# Mutations in a minibinder designed against an N-acetyltransferase domain

The target was an N-acetyltransferase domain-containing protein from Gammaproteobacteria. Its site combined a strand surface of aromatic and aliphatic side chains with neighboring loops and charged helical residues. A 68-residue minibinder met this site through its first helix, a loop and the start of its second helix. All structures and effects on binding were computed, and none was measured.

Target sequence: MSIKFESRHLKMRQINVSDEDFFKQLHKNPHVTRLCFDTPSDQEIEQRFQSRLPPWCCASHHWLCLTIVDKSTKQKIGITGIIINEGKAEVGYLLAPEHQGKGFATESLEALLLWAQLSWEKQSLRPLYFSAVVTEGNKASERVLTKCGFTFIEQIANAYVIDGVLYDDRIFER

Starting binder sequence: GIEEQSQLALAIAKALIYKAEKPSPGSWVTKDQLRKTIARLRELARRDPRYREATLEAARRLEEILRR

Predicted starting complex, target first:
Amino acid sequence: MSIKFESRHLKMRQINVSDEDFFKQLHKNPHVTRLCFDTPSDQEIEQRFQSRLPPWCCASHHWLCLTIVDKSTKQKIGITGIIINEGKAEVGYLLAPEHQGKGFATESLEALLLWAQLSWEKQSLRPLYFSAVVTEGNKASERVLTKCGFTFIEQIANAYVIDGVLYDDRIFER
Amino acid sequence: GIEEQSQLALAIAKALIYKAEKPSPGSWVTKDQLRKTIARLRELARRDPRYREATLEAARRLEEILRR
């Protein structure tokens, strides 16, 4: 079953084969990937795309990847994702550069969190906790998380490498 | 100095291993990063006896990840 839900301006739906070119463009665009990761090879991007296609549920061991679509223009805005492991949910997103700075990351993340909470409550009495990891210096992502009710918890020294440079991870929880 | 170069390469290797073991949509370890770090560790192992065992072990771990 294909997962989908909406917000005021956006529709989120599980990624499908028609999103392959968009997915590749996001991962290859340095304005998208700055302070996120080094550009992967085409083969690496294809493998990741394929891993996002299987049906997903709260017990799945792979990431749910959702394409974010602007309801009025029908343009693909970005992707957002979640994985849930025994009541701990990690979230992340990437937006196309032309759609950044317009509140879409906050709106889509809020919708994802609400949908995930409601979906989790249907099958568990245990609380659901959310986390996100941000590379140090990525203030835009930290602002989105803060607006969505996340708080900073911990900084992990030298946790990630981008373009040969070590960065700390900053861990946020809701 | 050569010691600092070995320490930096080992720190980079540790970060790559950490992220390879904790995959997420917002983190990525590329094959190019792995190959470059492996090559650097093996070069430093030849030049720096103080860290030779650690750099060779880190290189082996990264090579295992690369083959996945």

Each step mutated the parent, meaning the best design up to that point. Mutations always refer to the binder.

## The first helix and the loop

Step 1 was Ala15→Ile + Lys19→Arg + Ser24→Phe. Ala15 and Lys19, in the first helix, lay against target Tyr160, with Lys19 also forming a salt bridge to target Asp169; loop residue Ser24 touched target Trp63. The combination was notable for greatly impairing predicted binding, and no reliable pose emerged. Three larger side chains may have crowded the interface, but none could be singled out.

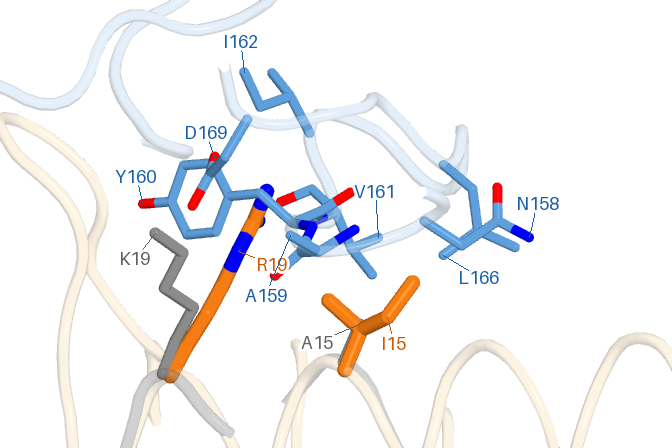
Ala15→Ile and Lys19→Arg overlaid on the parent's pose near target Tyr160, Val161 and Asp169, with old side chains gray, new ones orange and target residues blue. Throughout, dashed lines are the polar contacts of just the one model drawn; the text goes by what most predictions agree on, which may be fewer bonds.

Step 2 made Ser27→Gly + Trp28→Phe + Thr30→Glu in the loop. Ser27 had touched target Tyr160 and formed a backbone hydrogen bond with Arg48, while Thr30 rested on target Pro40. Trp28 had contacted target His27, Phe37, Pro40, Glu44, Ile45 and Arg48, with a backbone hydrogen bond to Tyr160. The computed verdict was strongly unfavorable, with no dependable placement. Lost packing and added flexibility were both possible causes.

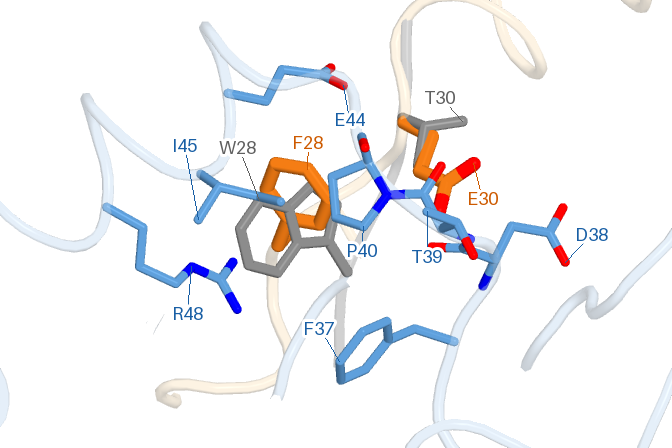
Trp28→Phe and Thr30→Glu overlaid on the parent's pose near target Phe37, Pro40 and Glu44.

Step 3 replaced that widely connected tryptophan alone, as Trp28→Met. Predicted binding fell sharply, and the binder could not be placed with confidence. A slender, flexible chain probably could not replace the broad indole ring as the loop's anchor.

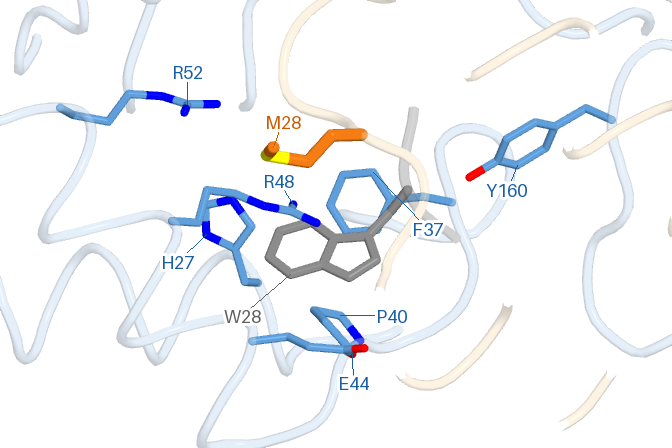
Trp28→Met near target His27, Phe37, Pro40 and Arg48.

Step 4 put another ring at the same position, with Trp28→His. This appeared highly unfavorable to predicted binding and again left the pose uncertain. Histidine's smaller, more polar ring presumably covered the surface poorly.

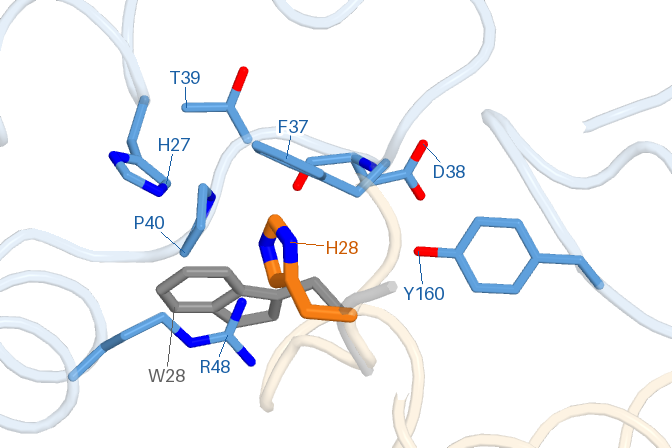
Trp28→His overlaid on the parent's pose near target His27, Phe37 and Pro40.

Step 5 combined Ile12→Thr + Ala15→Phe + Gly26→Trp. Helical Ile12 had packed against target Val161 and Leu166, Ala15 met target Tyr160, and Gly26 in the loop only grazed target Cys36 and Phe37. The set drew attention by severely weakening modelled binding. Without a reliable pose, lost hydrophobic contact could not be distinguished from crowding.

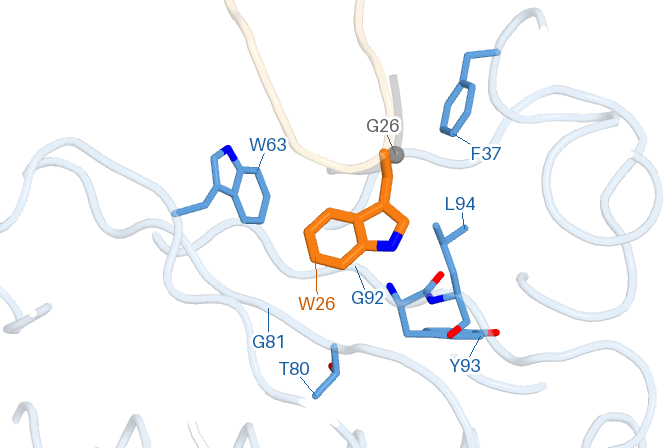
Gly26→Trp near target Phe37, Trp63 and Tyr93.

Step 6, Ser24→Gly, removed the side chain beside target Trp63. The computed effect on binding was judged neutral, and the parent was retained. Gly24 formed a backbone hydrogen bond with target Arg48, and binder Pro25 reached target Gly92, perhaps offsetting the lost contact.

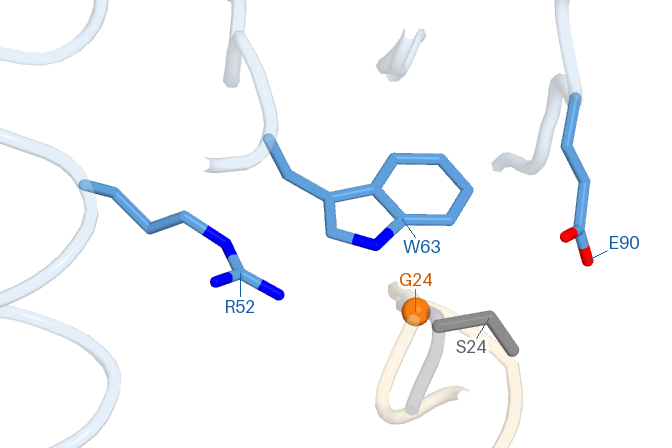
Ser24→Gly near target Arg52, Trp63 and Glu90.

## The second helix

Step 7, Asp32→Ala, changed a residue with no consistent target contact. Predicted binding increased, and this variant became the parent. Ala32 made no steady contact either, and binder Lys31 stopped packing against target Glu44, so the contacts did not explain the gain. Alanine may have stabilized the helix, or removing a negative charge may have helped near the target's acidic residues.

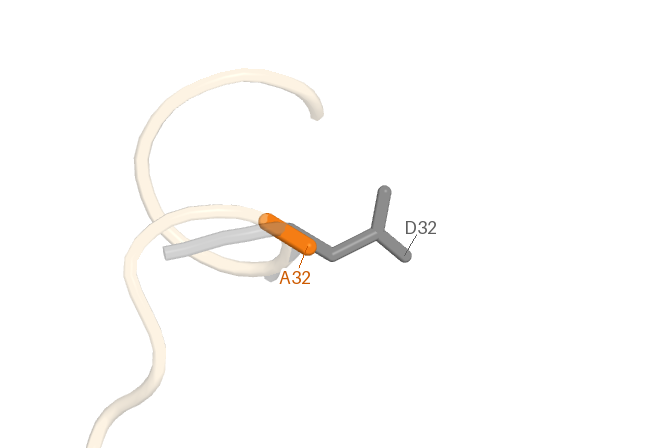
Asp32→Ala, with no target residue close enough to be drawn.

## Contacts with the strand surface and around Arg48

Step 8 was Lys19→Arg + Trp28→Phe + Arg50→Asp. Lys19 had engaged target Tyr160 and Asp169, Trp28 held its broad patch, and Arg50, in a loop, had no lasting target contact. Together the mutations appeared unfavorable to predicted binding. Arg19 kept both interactions and added a hydrogen bond to the backbone of target Ala159, while Asp50 made no steady contact. Phe28 lost target Ile45, a plausible but unisolated cause.

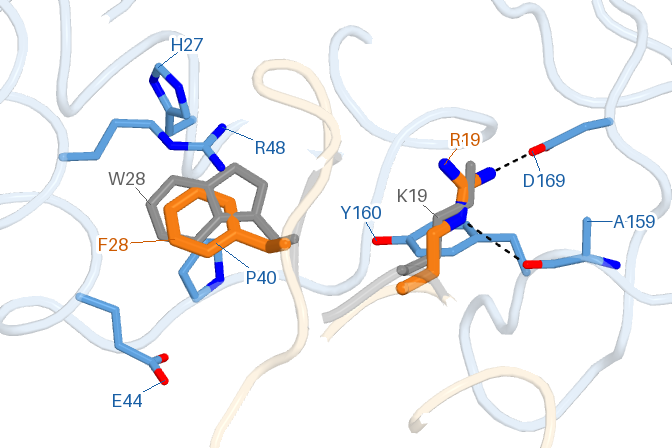
Trp28→Phe and Lys19→Arg near target Pro40, Arg48, Tyr160 and Asp169.

Step 9 made Ile12→Gly + Tyr18→Phe + Lys19→Glu along the first helix, where Ile12 met target Val161 and Leu166, Tyr18 met Ala159, and Lys19 paired with Asp169. The trio was of interest for badly impairing predicted binding, leaving no trustworthy pose. Glycine removed a hydrophobic side chain and glutamate could have repelled Asp169; either might have contributed.

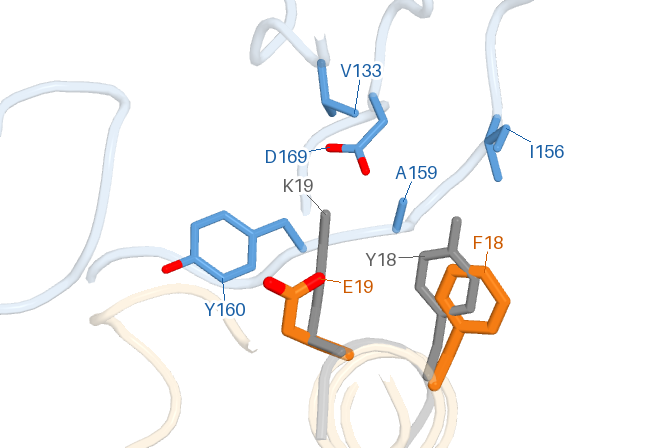
Lys19→Glu and Tyr18→Phe overlaid on the parent's pose near target Ala159, Tyr160 and Asp169.

Step 10 was Ser24→Thr, at a residue that in this parent only brushed target Trp63 and Glu90. The computed assessment was unfavorable, and the pose became uncertain. Such light contacts offered no clear explanation.

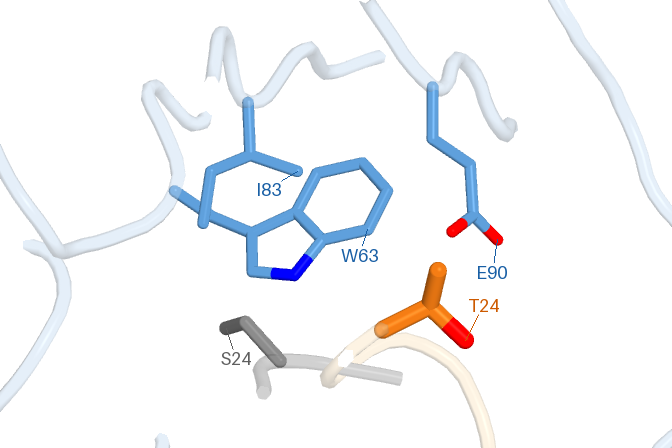
Ser24→Thr near target Trp63, Ile83 and Glu90.

Step 11, Ile12→Tyr, altered the contact with target Val161 and Leu166. The predicted change in binding was a large decrease, without a settled pose. This aliphatic patch probably suited a compact hydrophobic side chain better than a long ring bearing a hydroxyl.

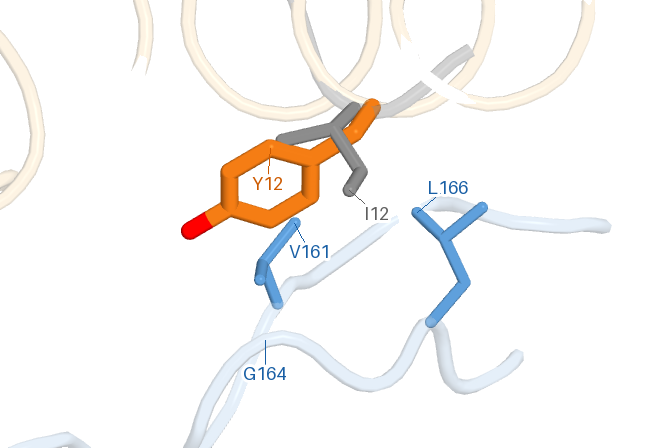
Ile12→Tyr overlaid on the parent's pose near target Val161, Gly164 and Leu166.

Step 12 repeated Trp28→Met, now alongside Ala32, removing the indole that spanned target His27, Phe37 and Ile45. It appeared very unfavorable to modelled binding, with no reliable placement. The loop apparently still depended on that ring.

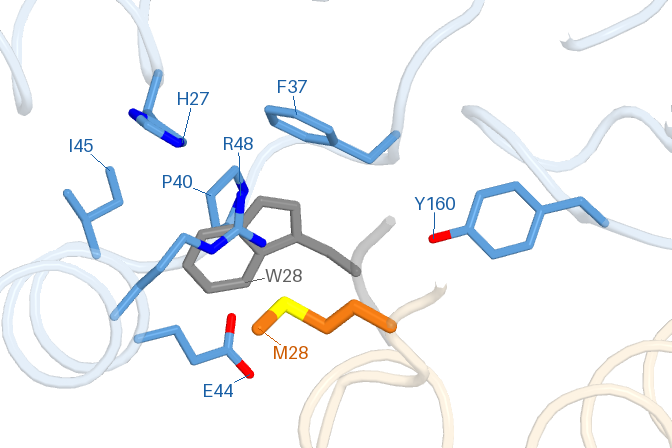
Trp28→Met near target His27, Phe37, Ile45 and Arg48.

Step 13 tested Trp28→Phe by itself on the same patch. It was informative in that it impaired predicted binding, though less than methionine had. Phe28 kept all of tryptophan's partners except target Ile45, and binder Lys31 regained its packing against target Glu44. The smaller ring probably filled the space incompletely.

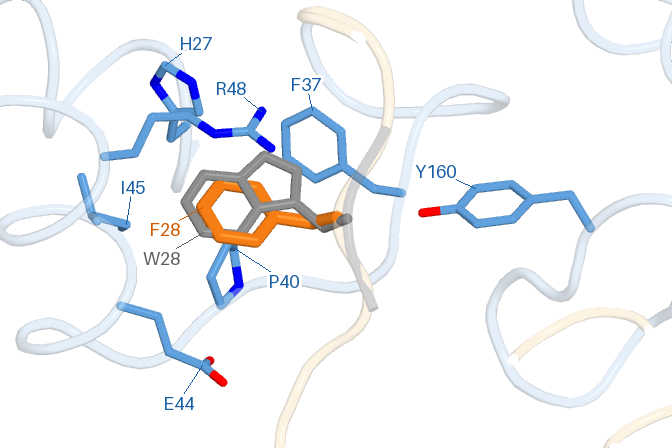
Trp28→Phe near target His27, Phe37, Pro40 and Ile45.

Step 14, Leu8→Phe, enlarged a first-helix residue that scarcely reached target Leu166. The computed verdict on binding was unfavorable. Phe8 nevertheless packed against Leu166, while binder Ser24 and Lys31 regained packing with target Trp63 and Glu44, respectively. These added contacts left the decline unexplained.

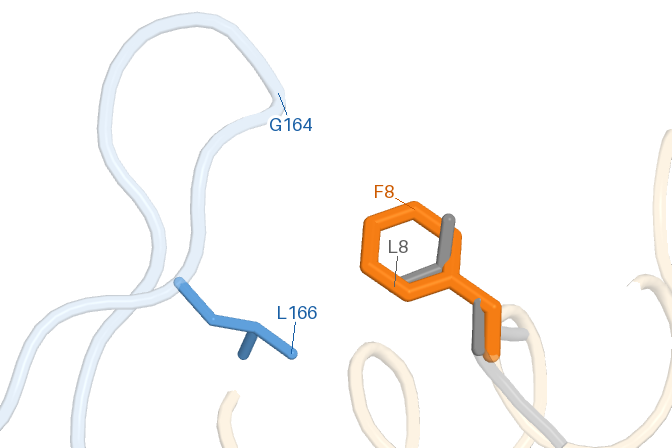
Leu8→Phe near target Gly164 and Leu166.

Step 15 combined Ser24→Thr + Pro25→Phe + Trp28→Met in the loop. Ser24 had skimmed target Trp63 and Glu90, Pro25 lightly touched target Arg48 and Trp63, and Trp28 occupied its usual patch. Predicted binding rose greatly, and the variant became the parent.

Phe25 packed against target Arg52, Trp63, Cys65, Ile79, Thr80, Gly81, Gly92 and Tyr93, and formed a backbone hydrogen bond with Arg52. Thr24 met target Val133. Met28 retained target Phe37, Pro40, Arg48 and the backbone bond to Tyr160, while binder Thr30 and Lys31 gained packing against target Asp38 and Glu44, respectively. Because Thr24 and Met28 had each fared poorly alone, Phe25 probably supplied a new anchor in a largely nonpolar pocket, easing the dependence on Trp28. It was never tested separately, however, so the gain belonged to the combination.

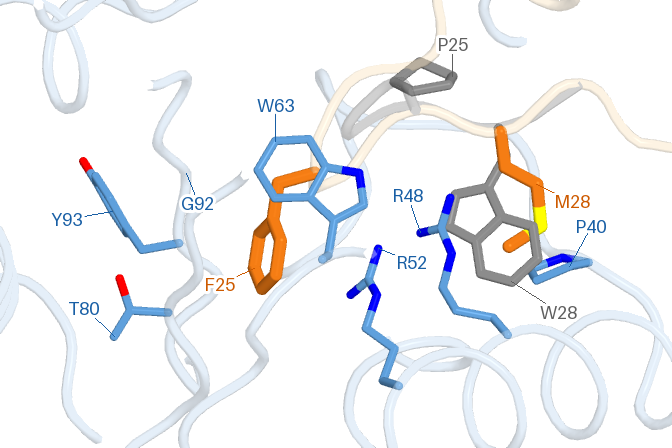
Pro25→Phe and Trp28→Met near target Pro40, Arg52, Trp63 and Tyr93, with the old binder overlaid on the new pose.

Step 16, Ala15→Glu, changed the small helical residue lying against target Tyr160. It appeared strongly unfavorable to predicted binding. Glu15 touched target Ala159 instead, binder Tyr18 lost that contact, and Phe25 gained a backbone hydrogen bond with target Arg48. A longer, charged side chain probably disturbed the helix's close fit.

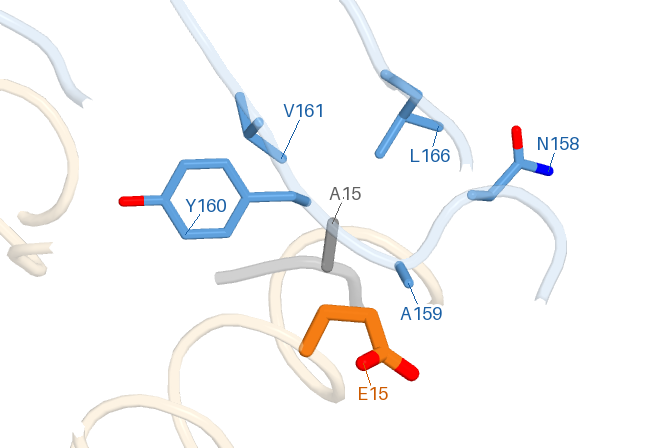
Ala15→Glu near target Ala159, Tyr160 and Val161.

## The interface as a whole

The best design came from step 15 and carried Ser24→Thr + Pro25→Phe + Trp28→Met + Asp32→Ala. Its modelled interface was confident, and its predicted binding far exceeded that of the start.

Final binder sequence: GIEEQSQLALAIAKALIYKAEKPTFGSMVTKAQLRKTIARLRELARRDPRYREATLEAARRLEEILRR

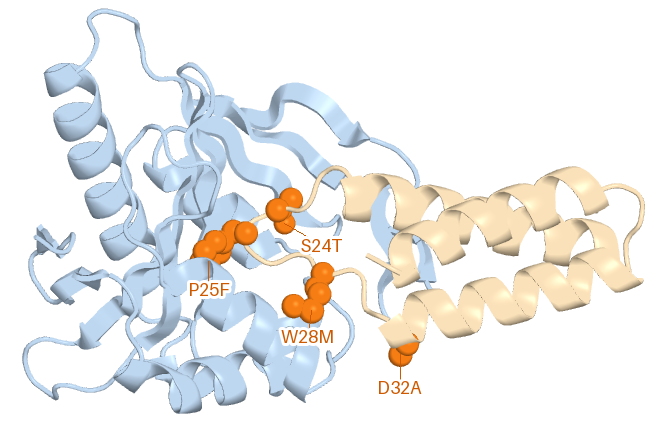
The final complex, with the target pale blue, the binder pale orange and side chains that differ from the start shown as orange spheres.

The predictions favored a large aromatic anchor in the binder's loop. The best arrangement placed Phe25 among target Trp63, Ile79 and Tyr93, accompanied by Thr24 and Met28. Without that combination, position 28 needed tryptophan, with phenylalanine poorer and methionine or histidine much poorer. Backbone hydrogen bonds to target Arg48, Arg52 and Tyr160 supported the loop.

On the first helix, the predictions favored compact, hydrophobic Ile12 against target Val161 and Leu166, and small Ala15 against Tyr160. Positively charged Lys19 paired with target Asp169, although it was never varied alone. On the second helix, alanine was preferred to aspartate at 32, while the unvaried Lys31 and Gln33 hydrogen-bonded to target Glu44 and Asp38, respectively. The predictions argued against aromatic rings at 8 or 12, glutamate at 15, and shrinking residue 28 without another anchor.